The surface covered by this nanobody lay where a β-strand at the start of the target chain ran beside an α-helix. It offered exposed backbone, hydrophobic side chains and several acidic groups. The target was a STAS/SEC14 domain-containing protein from Bradyrhizobium.

Target sequence: MIEVDADLEEGIVTARFRGAVTNREFIDLATTIANFGSVDRVLVYLDWVGIDRWAFSVPTAGGVNEWRRARKMIARAALVHQPRLNRQAAWLAAFLRKEGVKVRSWRPQNADAAATWLRIV

Starting nanobody: QVQLQESGGGTVQPGGSLKLSCSAAPEFLLNVITVGWFRQAPGQEREFVAGINLYAGSTYYADSVKGRFTISRDNAMNAVYLQMNSVKAEDTAVYYCAATKRIYGSDSEEPYAYWGQGTQVTVSS

Predicted starting complex, target first:
């Protein structure tokens, strides 16, 4: 599942992944971010610490399309994850960077630094 | 606390229809992801009925109401509706509007931080 805390006044979206994450949940996150499109680009904090597994092996074509829409609305992304997710994190980071998103990955013990970095203008 | 306000409760005959409304200030709805309906009958725990993601438009239903109830939103009116069709005696309860920052259809009330005061729905002959 994905829990989201959206602070539209500060323009920050925090998404916490827990347990098994389905393709539908991952797409809904993208659509949620993309439909912030009436506001400035947002800062995104992706917390993968609580994820057990992805309930899908690769994003679907529909999911990629929704994430293409979403990445246009993202200025900066912090991605907090365990080393076992390095490949998935690298893929998402490369995907986001194609639209100029500033992306950094962080180990869980550095989550406070990630949050601080995300808020630096 | 932000004020969620339910309306539209009342008495309805079995098999009839009723529409509940949940409204809030526009700024509040911009700060939450999901609006949900919960219900509580006397002597029972409060249970999930339906939820809607305000940004993605995804809808979620408890099995007990699937095919009978429809959750929807009205962006212009800053309101979320619960259309109750084919109502049954077991639908008699106080219905609560609630809001959360969670994405997905949840049968748990735990993530819902904001609650209305409730509106009574009574299904009787």
């Amino acid at each position: 599942m994905i829990e989201v805390d959206a602070d539209l006044e500060e323009g920050i979206v925090t998404a916490r992944f827990r347990g098994a994450v389905t393709n539908r949940e991952f797409i809904d996150l993208a659509t949620t971010i993309a439909n912030f499109g009436s506001v400035d680009r947002v800062l995104v904090y992706l917390d993968w610490v609580g994820i057990d597994r992805w309930a899908f092996s690769v994003p679907t074509a529909g999911g990629v399309n929704e994430w293409r829409r979403a990445r246009k609305m993202i200025a900066r992304a912090a991605l907090v994850h365990q080393p076992r997710l390095n490949r998935q994190a690298a893929w998402l980071a490369a995907f986001l960077r194609k639209e100029g998103v500033k992306v950094r990955s962080w180990r869980p013990q550095n989550a406070d630094a990630a949050a601080t970095w995300l808020r630096i203008v | 606390q932000v004020q969620l306000q339910e309306s539209g409760g009342g008495t309805v005959q079995p098999g009839g229809s009723l529409k509940l409304s949940c409204s809030a200030a526009p700024e509040f709805l911009l700060n939450v992801i999901t609006v949900g309906w919960f219900r509580q009958a006397p002597g029972q725990e409060r249970e999930f009925v339906a939820g809607i993601n305000l940004y993605a438009g995804s809808t979620y239903y408890a099995d007990s109401v699937k095919g009978r109830f429809t959750i929807s939103r009205d962006n212009a009116m800053n309101a979320v509706y619960l259309q109750m069709n084919s109502v049954k005696a077991e639908d008699t309860a106080v219905y609560y509007c609630a809001a959360t920052k969670r994405i997905y259809g949840s049968d748990s009330e735990e993530p819902y931080a904001y609650w209305g005061q409730g509106t009574q729905v009574t299904v009787s002959s």

Residues were numbered sequentially along each chain, without an antibody numbering scheme. Every structure and outcome here came from computer prediction, and none from an experiment.

The binder's CDR3 loop lay along the strand, CDR2 faced the helix, and CDR1 touched the side of the site. Each candidate was made from the incumbent, the best design up to that point, and compared with it. All replacements were in the binder.

## Candidate 1: N31Y/Y55H/I103L

With N31Y/Y55H/I103L, predicted affinity decreased. In the starting design, the binder's Ile103 had formed a backbone hydrogen bond with target Ile2 and packed against target Val4, Asp28 and Leu29, bridging strand and helix. Binder Tyr55 had rested on target Thr32 and Phe36, while binder Asn31 had only grazed target Ala6.

The candidate could not be placed reliably on the target, so its new contacts were unknown. Leucine branches farther from the backbone than isoleucine, and histidine offers a smaller, more polar ring than tyrosine. Either might have loosened the packing, but the three replacements could not be separated.

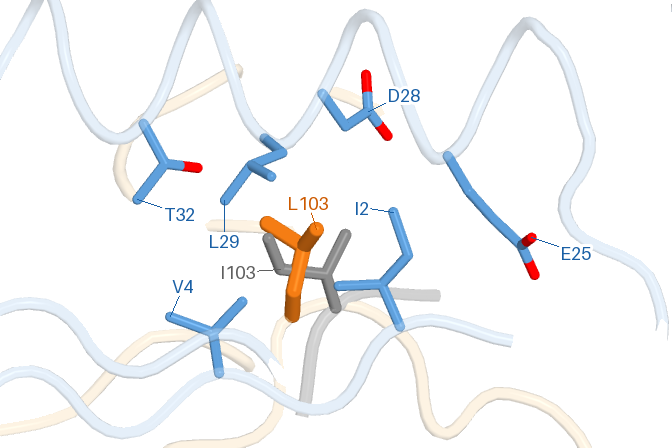
I103L near target Ile2, Val4, Asp28 and Leu29, with the old side chain in gray, the new one in orange and target residues in blue. Each close-up shows one of several predicted models, with close polar atoms joined by dashes; the description keeps to bonds found in a majority of the models.

## Candidate 2: N31K/K101W/I103H

Predicted affinity was lower for N31K/K101W/I103H, which had no dependable modelled position. In the incumbent, binder Lys101 had made a salt bridge with target Asp5 and a backbone hydrogen bond with target Val4. Tryptophan could not supply that positive charge, and histidine brought a polar ring to the largely hydrophobic setting of Ile103. Both were plausible causes, though neither was tested alone.

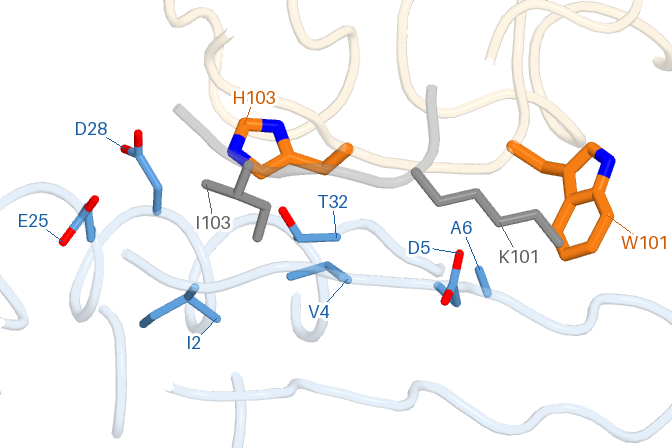
I103H and K101W with target Ile2, Val4, Asp5 and Asp28.

## Candidate 3: R102P

R102P was predicted to be damaging. Binder Arg102 had packed on target Met1 and Glu3, between the two CDR3 residues whose backbones paired with the target strand. Proline lacks an amide hydrogen and restricts backbone rotation, so it probably disturbed this extended segment. That remained an inference, since the variant's placement was uncertain.

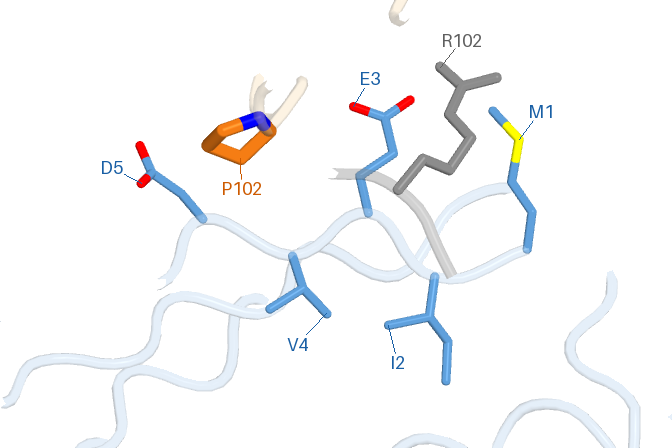
R102P, laid onto the earlier design's pose, beside target Met1 through Asp5.

## Candidate 4: N31W/S58Y/Y60W

Predicted affinity fell with N31W/S58Y/Y60W, and no trustworthy complex emerged. Binder Ser58 and Tyr60 had each hydrogen-bonded to Asp28 on the target helix. Hydroxyl groups suit a carboxylate, provided they arrive at the right distance. Tyrosine at 58 would have carried its hydroxyl much farther out, and tryptophan at 60 had none. The added bulk at 31 could also have contributed.

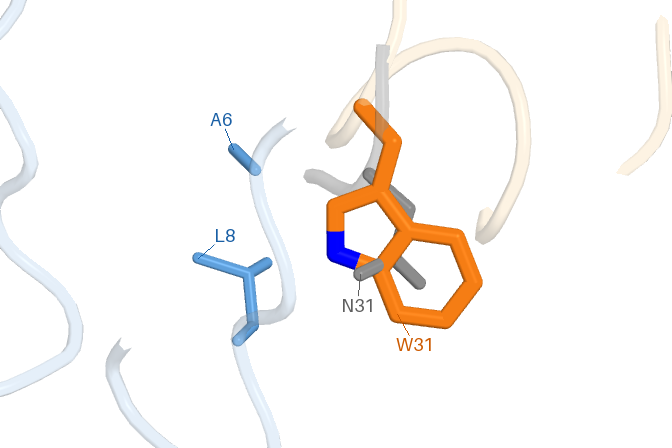
N31W near target Ala6 and Leu8.

## Candidate 5: Y55F/K101E

The pair Y55F/K101E lowered predicted affinity and left the binding geometry unresolved. Phenylalanine kept the ring that had covered target Thr32 and Phe36, dropping only its hydroxyl. Glutamate reversed the charge facing target Asp5, turning a likely attraction into a likely repulsion. The reversal was the more obvious suspect, although a role for the hydroxyl could not be excluded.

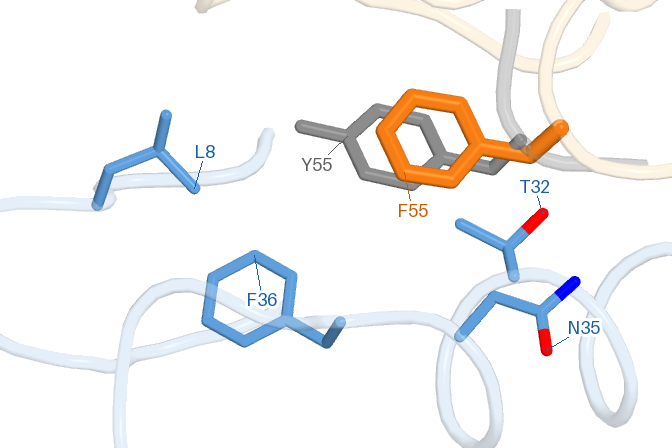
Y55F with target Leu8, Thr32, Asn35 and Phe36.

## Candidate 6: L30W

L30W was predicted to be tolerated, with essentially unchanged affinity. Binder Leu30 had packed on target Leu8, whereas the larger tryptophan merely brushed it, suggesting that this peripheral contact mattered little. Elsewhere in this model, binder Arg102 sat close to target Arg18, bringing like charges together. The starting design remained the incumbent.

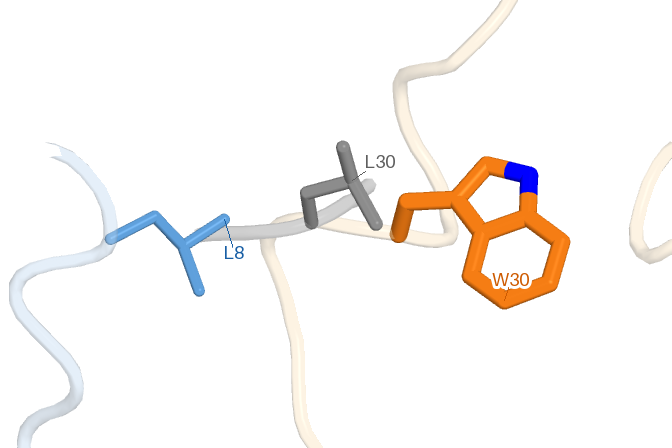
L30W beside target Leu8.

## Candidate 7: N31S/G105L/P111D

Predicted affinity held steady with N31S/G105L/P111D. Serine gave up the faint contact between binder Asn31 and target Ala6, and positions 105 and 111 had no lasting contact before or after. Binder Ala56 gained packing against target Asp28, without an evident benefit. The replaced side chains apparently lay outside the working interface, and none of the replacements was kept.

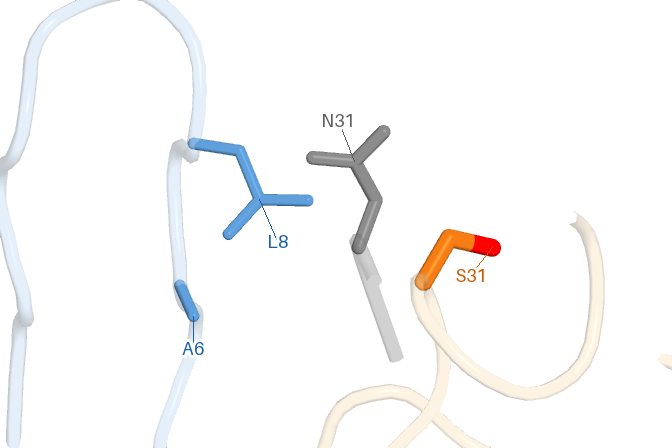
N31S near target Ala6 and Leu8.

## Candidate 8: L30G/N31E

L30G/N31E left predicted affinity about the same. Neither new residue stayed in touch with the target, so the contacts with target Leu8 and Ala6 were gone. Removing a side chain altogether was an informative test: this part of CDR1 seemed dispensable for the interface. The incumbent stayed in place.

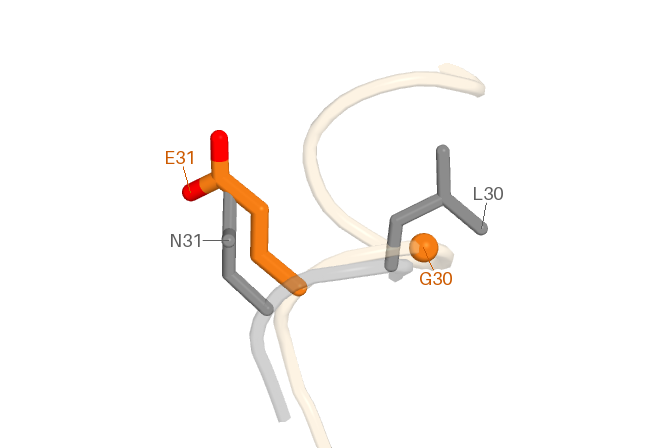
L30G and N31E, with the old binder laid onto the new pose and no target residue near enough to be drawn.

## Candidate 9: Y55Q

On its own, Y55Q decreased predicted affinity. Besides packing on target Thr32 and Phe36, binder Tyr55 had been joined to target Asn35 by a hydrogen bond involving backbone. Glutamine can form hydrogen bonds, but it is flexible and has no broad aromatic face. The model no longer settled on a credible arrangement, suggesting that this stretch of helix favored the tyrosine side chain.

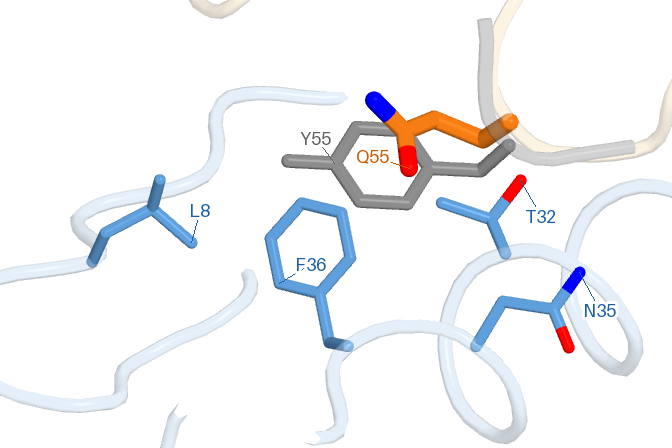
Y55Q with target Leu8, Thr32, Asn35 and Phe36.

## Candidate 10: R102Y

R102Y increased predicted affinity by a large margin. Binder Tyr102 kept arginine's contacts with target Met1 and Glu3, added packing on target Ile2 and Arg18, and hydrogen-bonded to Arg18. Binder Ile103 also reached target Glu25 and binder Pro111 reached target Met1, while binder Tyr55 lost contact with target Phe36.

The likely explanation was that a neutral side chain removed the repulsion near Arg18 and covered the strand well, without proline's backbone constraint. This candidate became the incumbent.

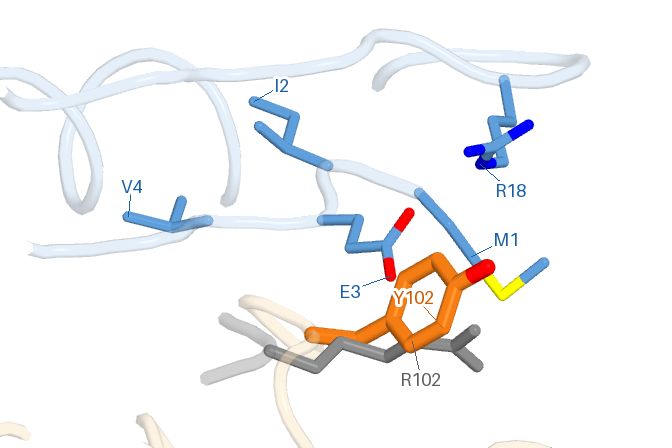
R102Y with target Met1, Ile2, Glu3 and Arg18.

## Candidate 11: L30R/Y102L/D107E

Predicted affinity was higher with L30R/Y102L/D107E. Binder Leu102 packed on target Met1 and Glu3 but gave up tyrosine's contacts with Ile2 and Arg18. Binder Arg30 left target Leu8, and position 107 remained away from the target.

Other contacts shifted. Binder Asn53 gained a hydrogen bond to target Thr32, Tyr55 recovered target Phe36, and Ile103 packed on target Ile2. Binder Tyr60 lost its contacts with target Arg24 and Asp28, and Pro111 left target Met1. No single replacement could be credited, but the hydrogen bond to Arg18 was evidently not required. What tyrosine and leucine shared was an uncharged, largely hydrophobic side chain. All three replacements were carried forward.

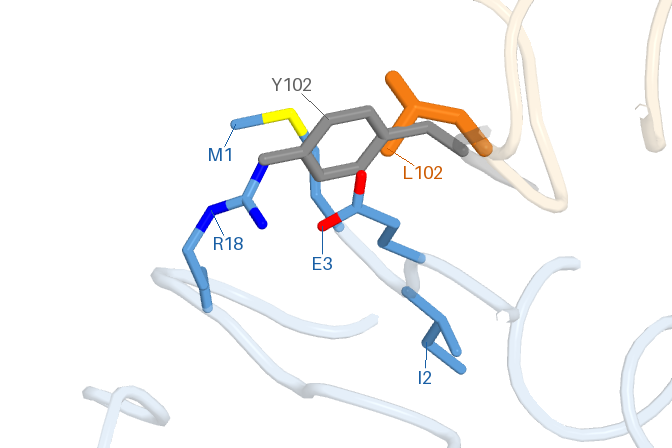
Y102L with target Met1, Ile2, Glu3 and Arg18.

## Candidate 12: A56E

A56E was predicted to be severely damaging, and the binder's position became uncertain. In the incumbent, the small methyl group of binder Ala56 had packed against target Asp28 and Thr31. Glutamate probably crowded the helix while placing a negative charge beside Asp28. This one replacement could not distinguish size from charge.

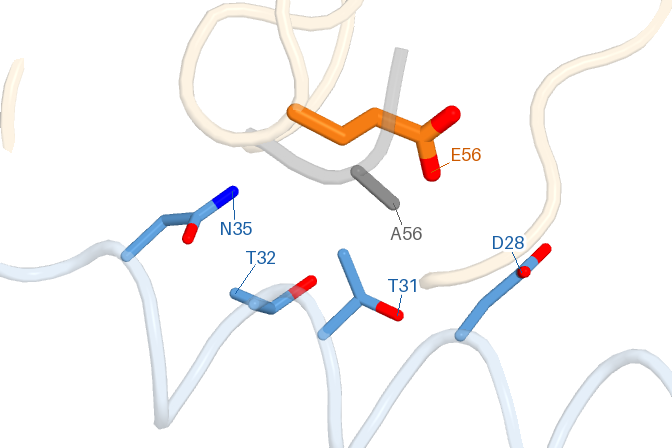
A56E with target Asp28, Thr31, Thr32 and Asn35.

## Candidate 13: I33V

Predicted affinity dropped sharply with I33V. Binder Val33 still packed on target Val4, as isoleucine had. Binder Ile103, however, lost its contact with target Thr32, while binder Arg30 gained one with target Leu8. Removing one methylene group may have loosened the hydrophobic packing between strand and helix, but these modest contact changes did not fully explain so large an effect.

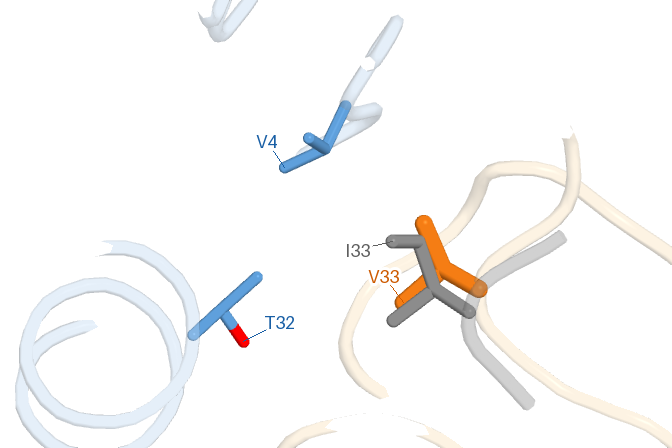
I33V with target Val4 and Thr32.

## Candidate 14: Y104K/G105P

Y104K/G105P was predicted to be advantageous. Binder Lys104 packed on target Glu25, as tyrosine had, and Pro105, like glycine, made no persistent contact. Binder Ile33 gained packing on target Thr32, and binder Tyr60 recovered its hydrogen bond to target Asp28.

Lysine's positive charge could have suited the acidic helix, although no salt bridge was seen. Proline, here beyond the strand-pairing segment, might have stiffened the loop. Their contributions were not separated, and both passed into the new incumbent.

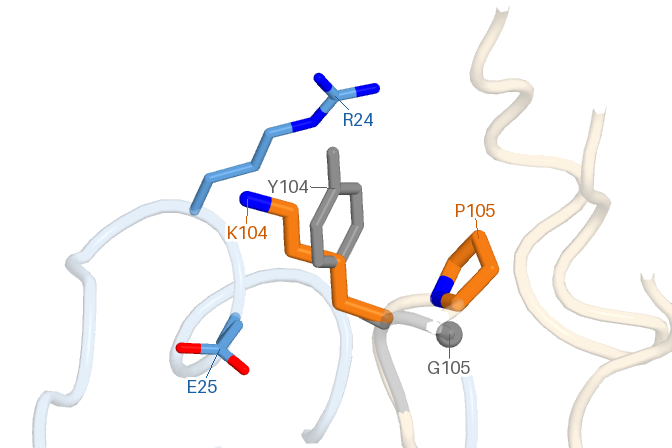
Y104K and G105P near target Arg24 and Glu25.

## Candidate 15: S58P/I103S

With S58P/I103S, predicted affinity was far lower, and no convincing complex formed in the model. Binder Ile103 had been nestled among target Ile2, Val4, Glu25, Asp28, Leu29 and Thr32, a space that small, polar serine was unlikely to fill. Proline at 58 removed the hydroxyl that had bonded to target Asp28. Either loss could have accounted for the result.

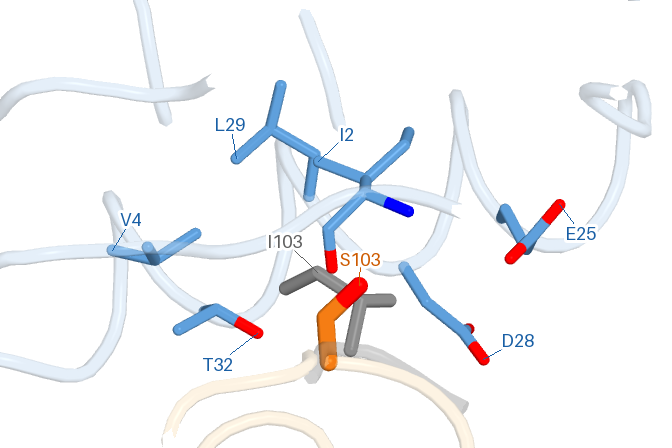
I103S, laid onto the earlier design's pose, with target Ile2, Val4, Leu29 and Thr32 among the surrounding residues.

## What the predictions favored

Candidate 14 was the best design overall. It differed from the start by L30R/R102L/Y104K/G105P/D107E, with a confidently modelled interface and much higher predicted affinity.

Final nanobody: QVQLQESGGGTVQPGGSLKLSCSAAPEFLRNVITVGWFRQAPGQEREFVAGINLYAGSTYYADSVKGRFTISRDNAMNAVYLQMNSVKAEDTAVYYCAATKLIKPSESEEPYAYWGQGTQVTVSS

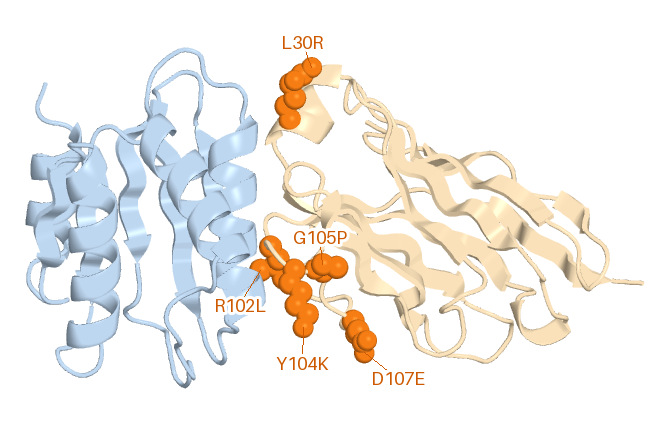
The whole final complex, with the target in pale blue, the binder in pale orange and side chains that differ from the start as orange spheres.

Along the target strand, the predictions favored an extended CDR3 pairing its backbone with target Ile2 and Val4. The preferred pattern was lysine at binder position 101 facing target Asp5, an uncharged tyrosine or leucine at 102, and isoleucine at 103 between strand and helix, with binder Ile33 also covering target Val4. Support for Lys101 and Ile103 came from their contacts and from combined replacements only.

Along the helix, the favored designs had binder Tyr55 over target Thr32 and Phe36, Asn53 bonding to Thr32, and a small Ala56 against Thr31. Hydroxyls at binder positions 58 and 60 met target Asp28, and Lys104, paired with Pro105, lay by target Glu25. Binder positions 30 and 31 contributed little.

The predictions argued against proline or arginine at 102, glutamine at 55, shortening Ile33 to valine, and glutamate at 56 or, less certainly, at 101, where it would face an acidic target residue.